Designing an antibody against ribosomal protein uL30

An arginine, with a lysine right beside it, gives one loop of this target a patch of positive charge. The target is the large ribosomal subunit protein uL30 from the Terrabacteria group, possibly a single domain of it, and the site spans that loop and nearby helices and strands. The binder is an antibody Fv, with its heavy and light chains each numbered sequentially. All structures and binding changes here are computed, not measured.

Target sequence: MSSLRITYKKSIIGYSHDQKATVRSLGLRKLNQMVVHPDSPSLRGMLFKVRHLVTFEEVADVAPTPPQNEDADNETSRVAPA

Starting design: VH: QVQLVQSGAEVKKPGSSVKVSCKASGYTFTYYMIHWVRQAPGQGLEWIGYIFPSDGDTEYNQKFKDKATITADESTNTAYMELSSLRSEDTAVYYCARAGLAFDYWGQGTLVTVSS VL: DIQMTQSPSTLSASVGDRVTITCSASSSILIVHWYQQKPGKAPKLLIYTTDNLQSGVPARFSGSGSGTEFTLTISSLQPDDFATYYCHQHASDPDTFGQGTKVEVK

A model of the two together, with the target as the first chain:
């Protein structure tokens, strides 16, 4: 099953209380923070609500080897595979 | 396998300090926050604070702001929490946890006992 | 601060019982997470985002709720389920947990 890697891209300052609560419920506290969680309809609903504040990409659940060296997401700071 | 391994139990005297370690493996350390949670004997869970290892940024529960100091060392994939000016009411198990949407991986806990 | 209040604090049950634990938030929140803890062990994530089972968690566990009221349900209690359960909000600093619900053998 796939997971989503979610990146906090835009400050919530000046946005609705509901949108602020959604970003924080995703576990995002600081700009450029990333979280990874299993894909689900409820997660997708939250991401849609705040689609202008975050980005996300699908990632595979993988052993620590091959995909780590691949097309790292370029949209945020340097992502180091483990 | 994501794993968080904490340092061993400590017995301390009042007024001293202790530094608990939390070594992470199996994921990219700098992309996830590490949270610290305590549990006093027979009590529930109480949030202490977190660190974002990539930039060292921290936030603390106001209750612990003058008690706890959270740090991280990227070169060893290890987070630390130092507790200062220990008192008997600081006796508890201290957990580190990785934060995604929830606290999905926890360390095994470190018992800190403060007694004269 | 958002207070999380669980009910009941202690619940006596038998294997096979349907168990329901309630978590009330002091103000409206979008989601909660649920953890199981056994004596001497770290908490273990059971349910994230209100109703999603963590990998490896048995299907007899389920979650629901919205706003200020959330529930954890065990459809048919098993011997492995005697433990303490905590709800958790991760939406507002400080993070807060319910006080716990101990499920013990009747």
């Amino acid at each position: 099953m796939s997971s989503l890697r979610i990146t906090y891209k835009k400050s919530i300052i000046g946005y609705s209380h509901d949108q602020k609560a959604t970003v924080r419920s995703l576990g995002l506290r600081k700009l450029n923070q990333m979280v990874v969680h299993p894909d689900s309809p409820s997660l997708r609903g939250m991401l849609f609500k705040v689609r202008h504040l975050v980005t996300f990409e699908e990632v595979a659940d993988v052993a620590p080897t091959p995909p780590q060296n691949e097309d790292a997401d370029n949209e945020t700071s340097r992502v180091a595979p483990a | 396998q994501v794993q968080l391994v904490q340092s061993g139990a400590e017995v301390k005297k009042p007024g001293s300090s202790v530094k608990v370690s939390c070594k992470a493996s199996g994921y990219t350390f700098t992309y996830y926050m590490i949270h610290w949670v305590r549990q006093a004997p027979g009590q529930g869970l109480e949030w202490i604070g977190y660190i974002f290892p990539s930039d060292g940024d921290t936030e603390y529960n106001q209750k612990f702001k003058d008690k706890a100091t959270i740090t991280a060392d990227e070169s060893t994939n290890t987070a630390y929490m130092e507790l200062s000016s220990l008192r008997s009411e600081d006796t508890a198990v201290y957990y580190c946890a990785r934060a995604g949407l929830a606290f999905d991986y926890w360390g095994q806990g470190t018992l800190v006992t403060v007694s004269s | 601060d958002i207070q999380m209040t669980q009910s009941p604090s202690t619940l006596s049950a038998s294997v096979g019982d349907r168990v329901t634990i309630t978590c009330s938030a002091s103000s409206s929140i979008l989601i909660v997470h649920w953890y199981q803890q056994k004596p001497g062990k770290a908490p273990k994530l059971l349910i994230y985002t209100t109703d999603n089972l963590q990998s490896g968690v048995p299907a007899r566990f389920s979650g629901s709720g919205s706003g200020t009221e959330f529930t954890l349900t065990i459809s048919s209690l098993q011997p492995d389920d005697f433990a303490t359960y905590y709800c958790h909000q991760h939406a507002s600093d400080p993070d807060t947990f319910g006080q716990g619900t101990k499920v013990e053998v009747k």

Round 1. Problem: Which way does predicted affinity move with heavy A99L? Solution: Sharply upward, and this variant becomes the current lead. In CDR-H3, Ala99 only grazes target Val35, and Leu99 only grazes target Gly27. However, the antibody settles differently: heavy Tyr31 gains a hydrogen bond to target Arg5 and rests against Arg5 and Val36. Light Ile31 stops leaning on target Ser25, and light Asn52 loses its hydrogen bond to target Ser42. The larger side chain probably helps indirectly, by reseating the binder.

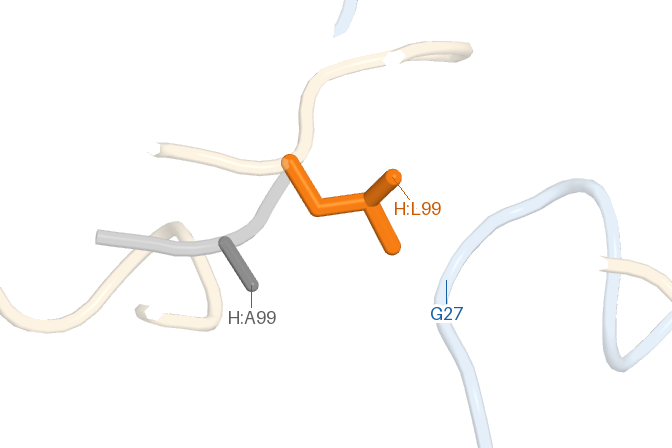
Heavy A99L beside target Gly27, with the old side chain gray, the new one orange and the target blue. These views use one predicted model apiece and draw its polar contacts as dashes; the text goes by what most predictions agree on, which may be fewer bonds.

Round 2. Problem: If you tried heavy D57E with light L30Y/A91W, what would you anticipate for binding? Solution: A steep predicted decline. In the current lead, heavy Asp57 of CDR-H2 forms a salt bridge with target Lys30 and a hydrogen bond with Gln33. Light Leu30 and Ala91 lie against target Ala21, with Leu30 also meeting Asp18. The variant has no reliable docked position. Every replacement is larger, so crowding is plausible, but this round cannot single out a cause.

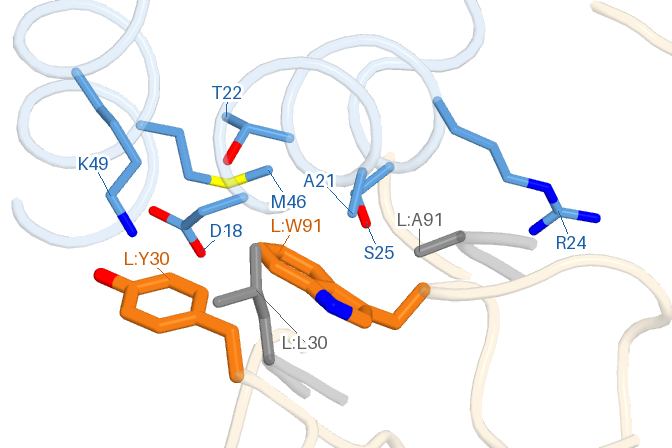
Light L30Y/A91W near target Asp18, Ala21, Thr22, Arg24 and Ser25.

Round 3. Problem: Assuming light A91I were built, would it beat the current lead at binding? Solution: Probably not; it is predicted to fall far short. Ala91 in CDR-L3 sets its methyl group against target Ala21 while its backbone hydrogen-bonds to Arg24. With isoleucine, the complex cannot be placed with certainty. A branched side chain may hold the loop too far from this helix.

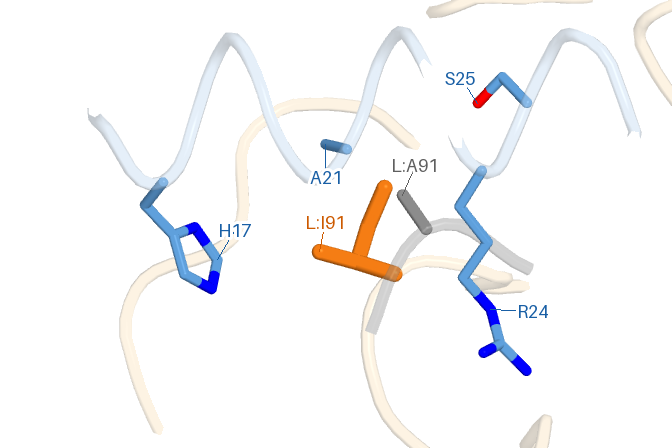
Light A91I near target His17, Ala21, Arg24 and Ser25.

Round 4. Problem: Is heavy D57E alone a predicted improvement over the current lead? Solution: No, it is a long step backward, with no dependable binding arrangement. Glutamate keeps the negative charge but carries it one carbon farther out. Aspartate's shorter reach seems to suit meeting target Lys30 and Gln33 together. This mutation could by itself account for round 2, though its partners there may also do harm.

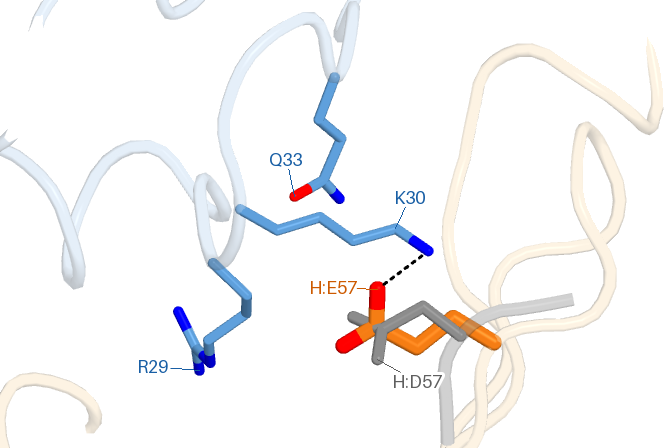
Heavy D57E near target Arg29, Lys30 and Gln33.

Round 5. Problem: Does heavy L101M make the binder stick better in the model? Solution: No, predicted binding is much worse. Leu101 in CDR-H3 nestles against target Leu26 and His37, whereas the methionine variant finds no convincing fit. Both side chains are hydrophobic, so the likely difference is shape: leucine is compact and branched, methionine longer and more flexible.

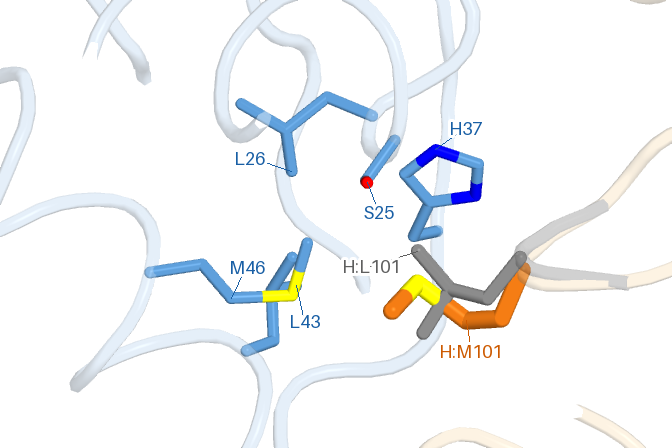
Heavy L101M laid onto the earlier design's pose, near target Leu26, His37, Leu43 and Met46.

Round 6. Problem: In which direction does light A91Y take predicted affinity? Solution: Far downward. Tyrosine replaces the small side chain next to target Ala21, and the docking again becomes uncertain. Isoleucine and tyrosine each do badly alone here, and tryptophan belongs to a poor combination. Together they suggest that there is little spare room at this position.

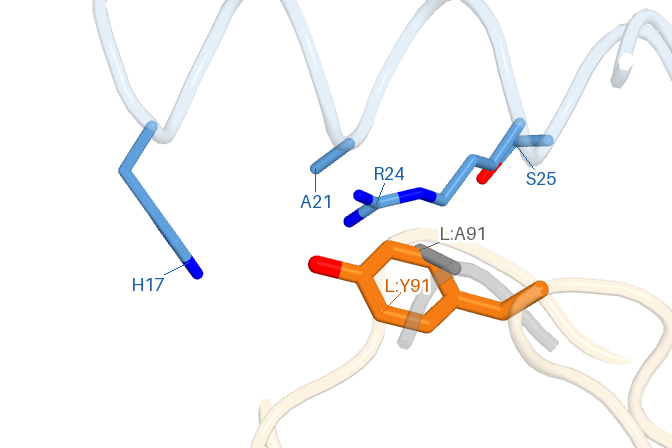
Light A91Y near target His17, Ala21, Arg24 and Ser25.

Round 7. Problem: What would you expect for binding if you tried heavy L99T? Solution: A predicted decline. Thr99 loses even leucine's faint touch on target Gly27, and the antibody moves. Light Asn52 regains its hydrogen bond to target Ser42, but heavy Tyr31 lets go of Arg5 and heavy Asp57 loses its hydrogen bond to Gln33. This partly reverses round 1, suggesting that threonine, like alanine, lacks the bulk to support the newer seating.

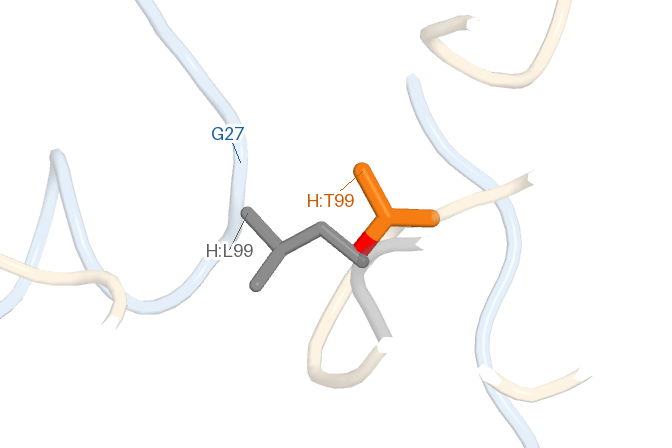
Heavy L99T beside target Gly27.

Round 8. Problem: Would a heavy Y32I variant outdo the current lead at binding? Solution: Probably not; the prediction puts it far behind. Tyr32 in CDR-H1 lies against target Val36 and hydrogen-bonds to its backbone. Isoleucine offers neither the broad ring nor a hydrogen-bonding side chain, and no trustworthy complex emerges. Hydrophobic character alone appears insufficient along this strand.

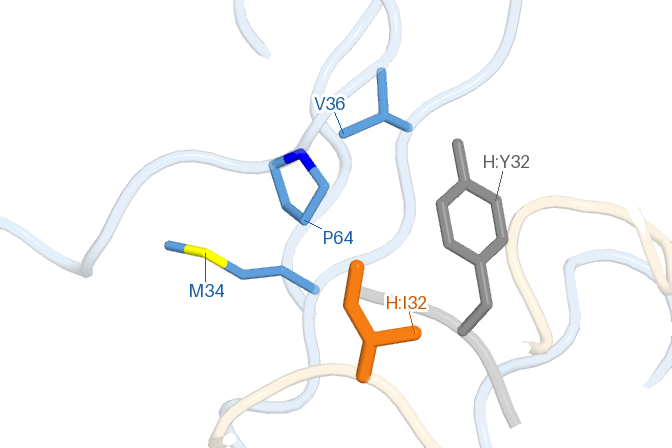
Heavy Y32I near target Met34, Val36 and Pro64.

Round 9. Problem: Does heavy F52Y improve on the current lead's predicted binding? Solution: No, it is a step backward. In CDR-H2, Tyr52 keeps phenylalanine's contacts with target Gln33 and Val35 and adds a hydrogen bond to the backbone of Met34. Yet the binder repositions, and heavy Tyr31 no longer rests against target Arg5. Accommodating the hydroxyl may cost more elsewhere than the new bond returns.

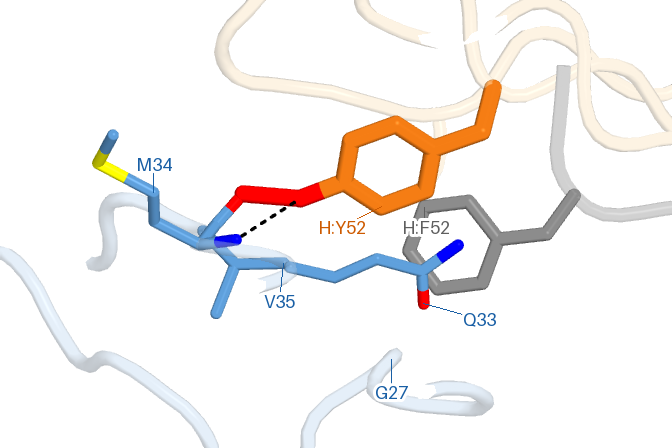
Heavy F52Y near target Gly27, Gln33, Met34 and Val35.

Round 10. Problem: In your view, does heavy Y31W tighten the hold on the target? Solution: No, the modelled hold weakens. Trp31 in CDR-H1 still covers target Val36, but loses tyrosine's hydrogen bond and close contact with Arg5. As the antibody shifts, light His90 also loses hydrogen bonds to target Arg29 and the Arg24 backbone. Tyrosine's hydroxyl can accept a hydrogen bond from arginine, a role that tryptophan's ring nitrogen cannot fill, which may explain the preference.

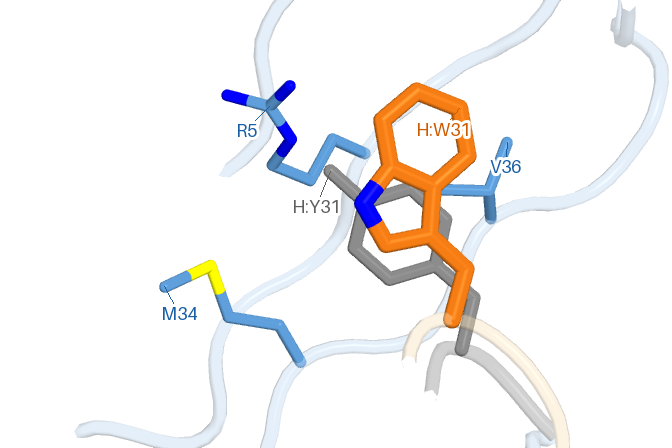
Heavy Y31W near target Arg5, Met34 and Val36.

Round 11. Problem: Where does predicted affinity go with heavy F52D/D55E/L99K? Solution: Steeply downward, leaving no credible docked arrangement. The mutations remove the ring lying on target Gln33 and Val35, lengthen the aspartate that hydrogen-bonds to Gln33, and put a positive charge near Gly27. Charged groups at formerly hydrophobic positions can be costly to shield from water, but the individual effects cannot be separated here.

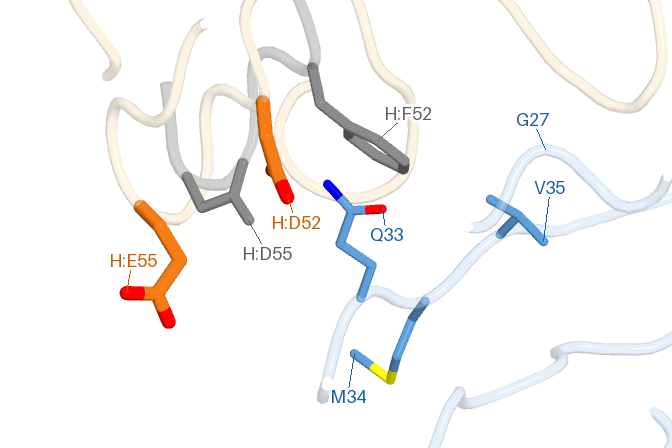
Heavy F52D/D55E near target Gly27, Gln33, Met34 and Val35.

Round 12. Problem: If you made light H90N, what binding outcome would you anticipate? Solution: A decline, according to the prediction. His90 in CDR-L3 sits against target Ser25 and hydrogen-bonds to Arg29 and the Arg24 backbone. The smaller Asn90 merely brushes these residues. The binder also moves, breaking the salt bridge from light Asp93 to target Arg29 and easing heavy Tyr31 off Arg5. Histidine's ring may help brace the interface as a whole.

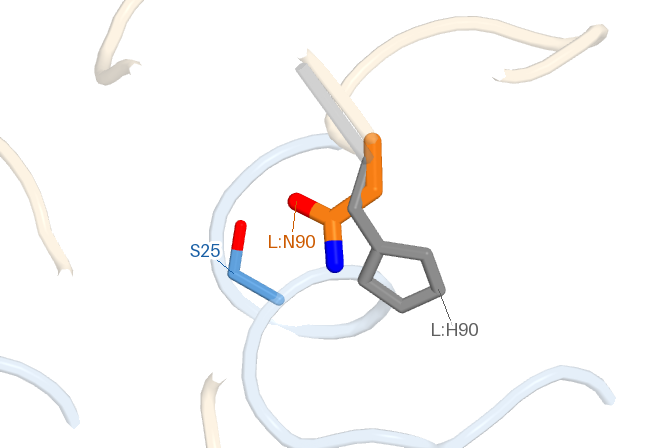
Light H90N beside target Ser25, with the old binder laid onto the new pose.

Round 13. Problem: Would heavy D55L with light I31Q/N52I beat the current lead at binding? Solution: Probably not; it is expected to fall short. Heavy Leu55 still meets target Gln33 but cannot make aspartate's hydrogen bond. Light Gln31 only skims target Ser25 and Met46, and light Ile52 stays as marginal to Ser42 as asparagine is. Light His90 also loses a hydrogen bond to target Arg29. The lost polar contacts may matter, but no mutation is tested alone.

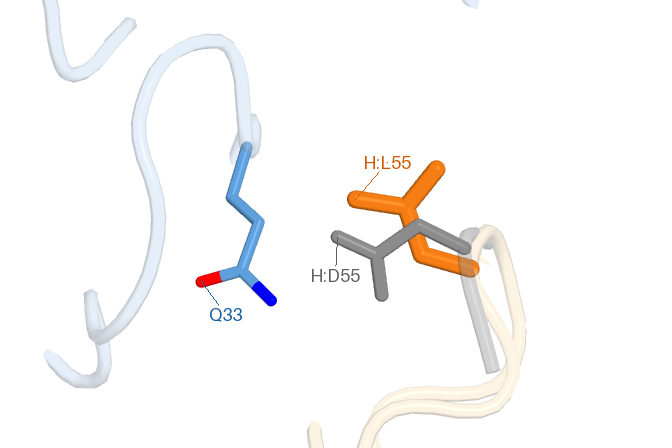
Heavy D55L beside target Gln33.

Round 14. Problem: Is heavy A102G a predicted advance on the current lead? Solution: Yes, an improvement, and it becomes the current lead. Neither residue at this CDR-H3 position touches the target consistently, and light His90 loses hydrogen bonds to target Arg29 and the Arg24 backbone. The contacts therefore do not explain the gain. Glycine might give the loop carrying heavy Leu101 useful freedom, but that is conjecture.

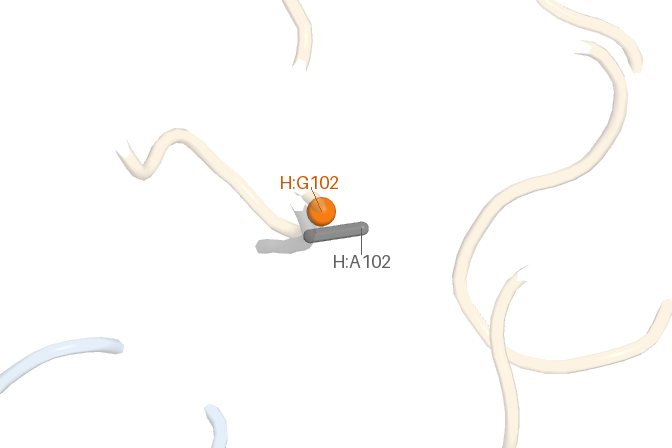
Heavy A102G, with no target residue close enough to be drawn.

Round 15. Problem: Does light I31L/D51S/D93F help the binder stick to the target? Solution: Yes, predicted binding improves, and these mutations are kept. Leu31 touches target Ser25 more lightly than isoleucine, position 51 has no lasting target contact, and Phe93 gives up aspartate's salt bridge to Arg24. Heavy Asp57 gains a salt bridge to target Arg29, and heavy Glu59 gains one to Arg24. Heavy Tyr50 now hydrogen-bonds to Arg29 instead of lying against it, while heavy Met33 leaves Arg29 and light His90 eases off Ser25. Removing light Asp93 may free the arginines to pair with the heavy chain, though the credit belongs to the combination.

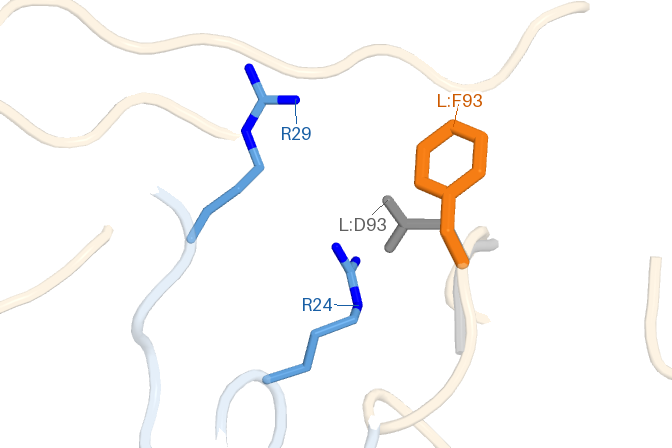
Light D93F near target Arg24 and Arg29.

The best design overall carries heavy A99L/A102G and light I31L/D51S/D93F. It is predicted to bind far better than the starting design, with a confidently modelled interface.

Final design: VH: QVQLVQSGAEVKKPGSSVKVSCKASGYTFTYYMIHWVRQAPGQGLEWIGYIFPSDGDTEYNQKFKDKATITADESTNTAYMELSSLRSEDTAVYYCARLGLGFDYWGQGTLVTVSS VL: DIQMTQSPSTLSASVGDRVTITCSASSSILLVHWYQQKPGKAPKLLIYTTSNLQSGVPARFSGSGSGTEFTLTISSLQPDDFATYYCHQHASFPDTFGQGTKVEVK

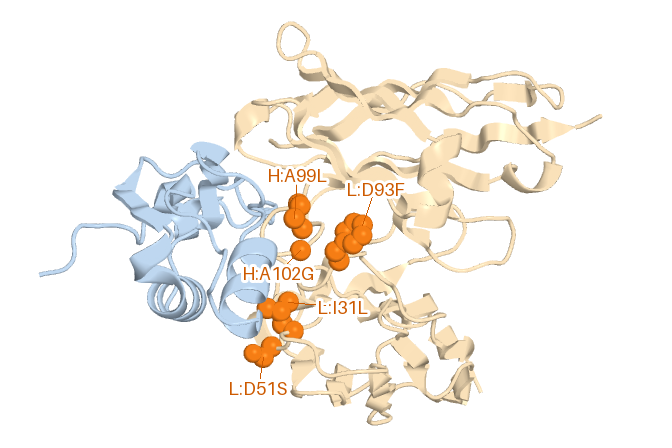
The whole final complex, with the target pale blue, the binder pale orange and the side chains that differ from the start as orange spheres.

What does this target want? Along its strands, the predictions favor aromatic side chains: heavy Tyr31 at target Arg5 and Val36, heavy Tyr32 at Val36, and heavy Phe52 at Gln33 and Val35. For target Arg24, Arg29 and Lys30, they favor well-placed acids, namely the short heavy Asp57 and, judging by contacts alone, heavy Glu59. Heavy Asp55 adds a hydrogen bond to target Gln33. In CDR-H3, they favor Leu101 against target Leu26 and His37, with Leu99 and Gly102 apparently helping indirectly. Beside the helix bearing target Ala21, they favor histidine at light 90 and a small side chain at light 91.

The predictions argue against bulk at light 91, a small residue at heavy 99 and loss of the tyrosine at heavy 32. They also warn against treating similar residues as interchangeable: heavy D57E, L101M, F52Y and Y31W all weaken modelled binding.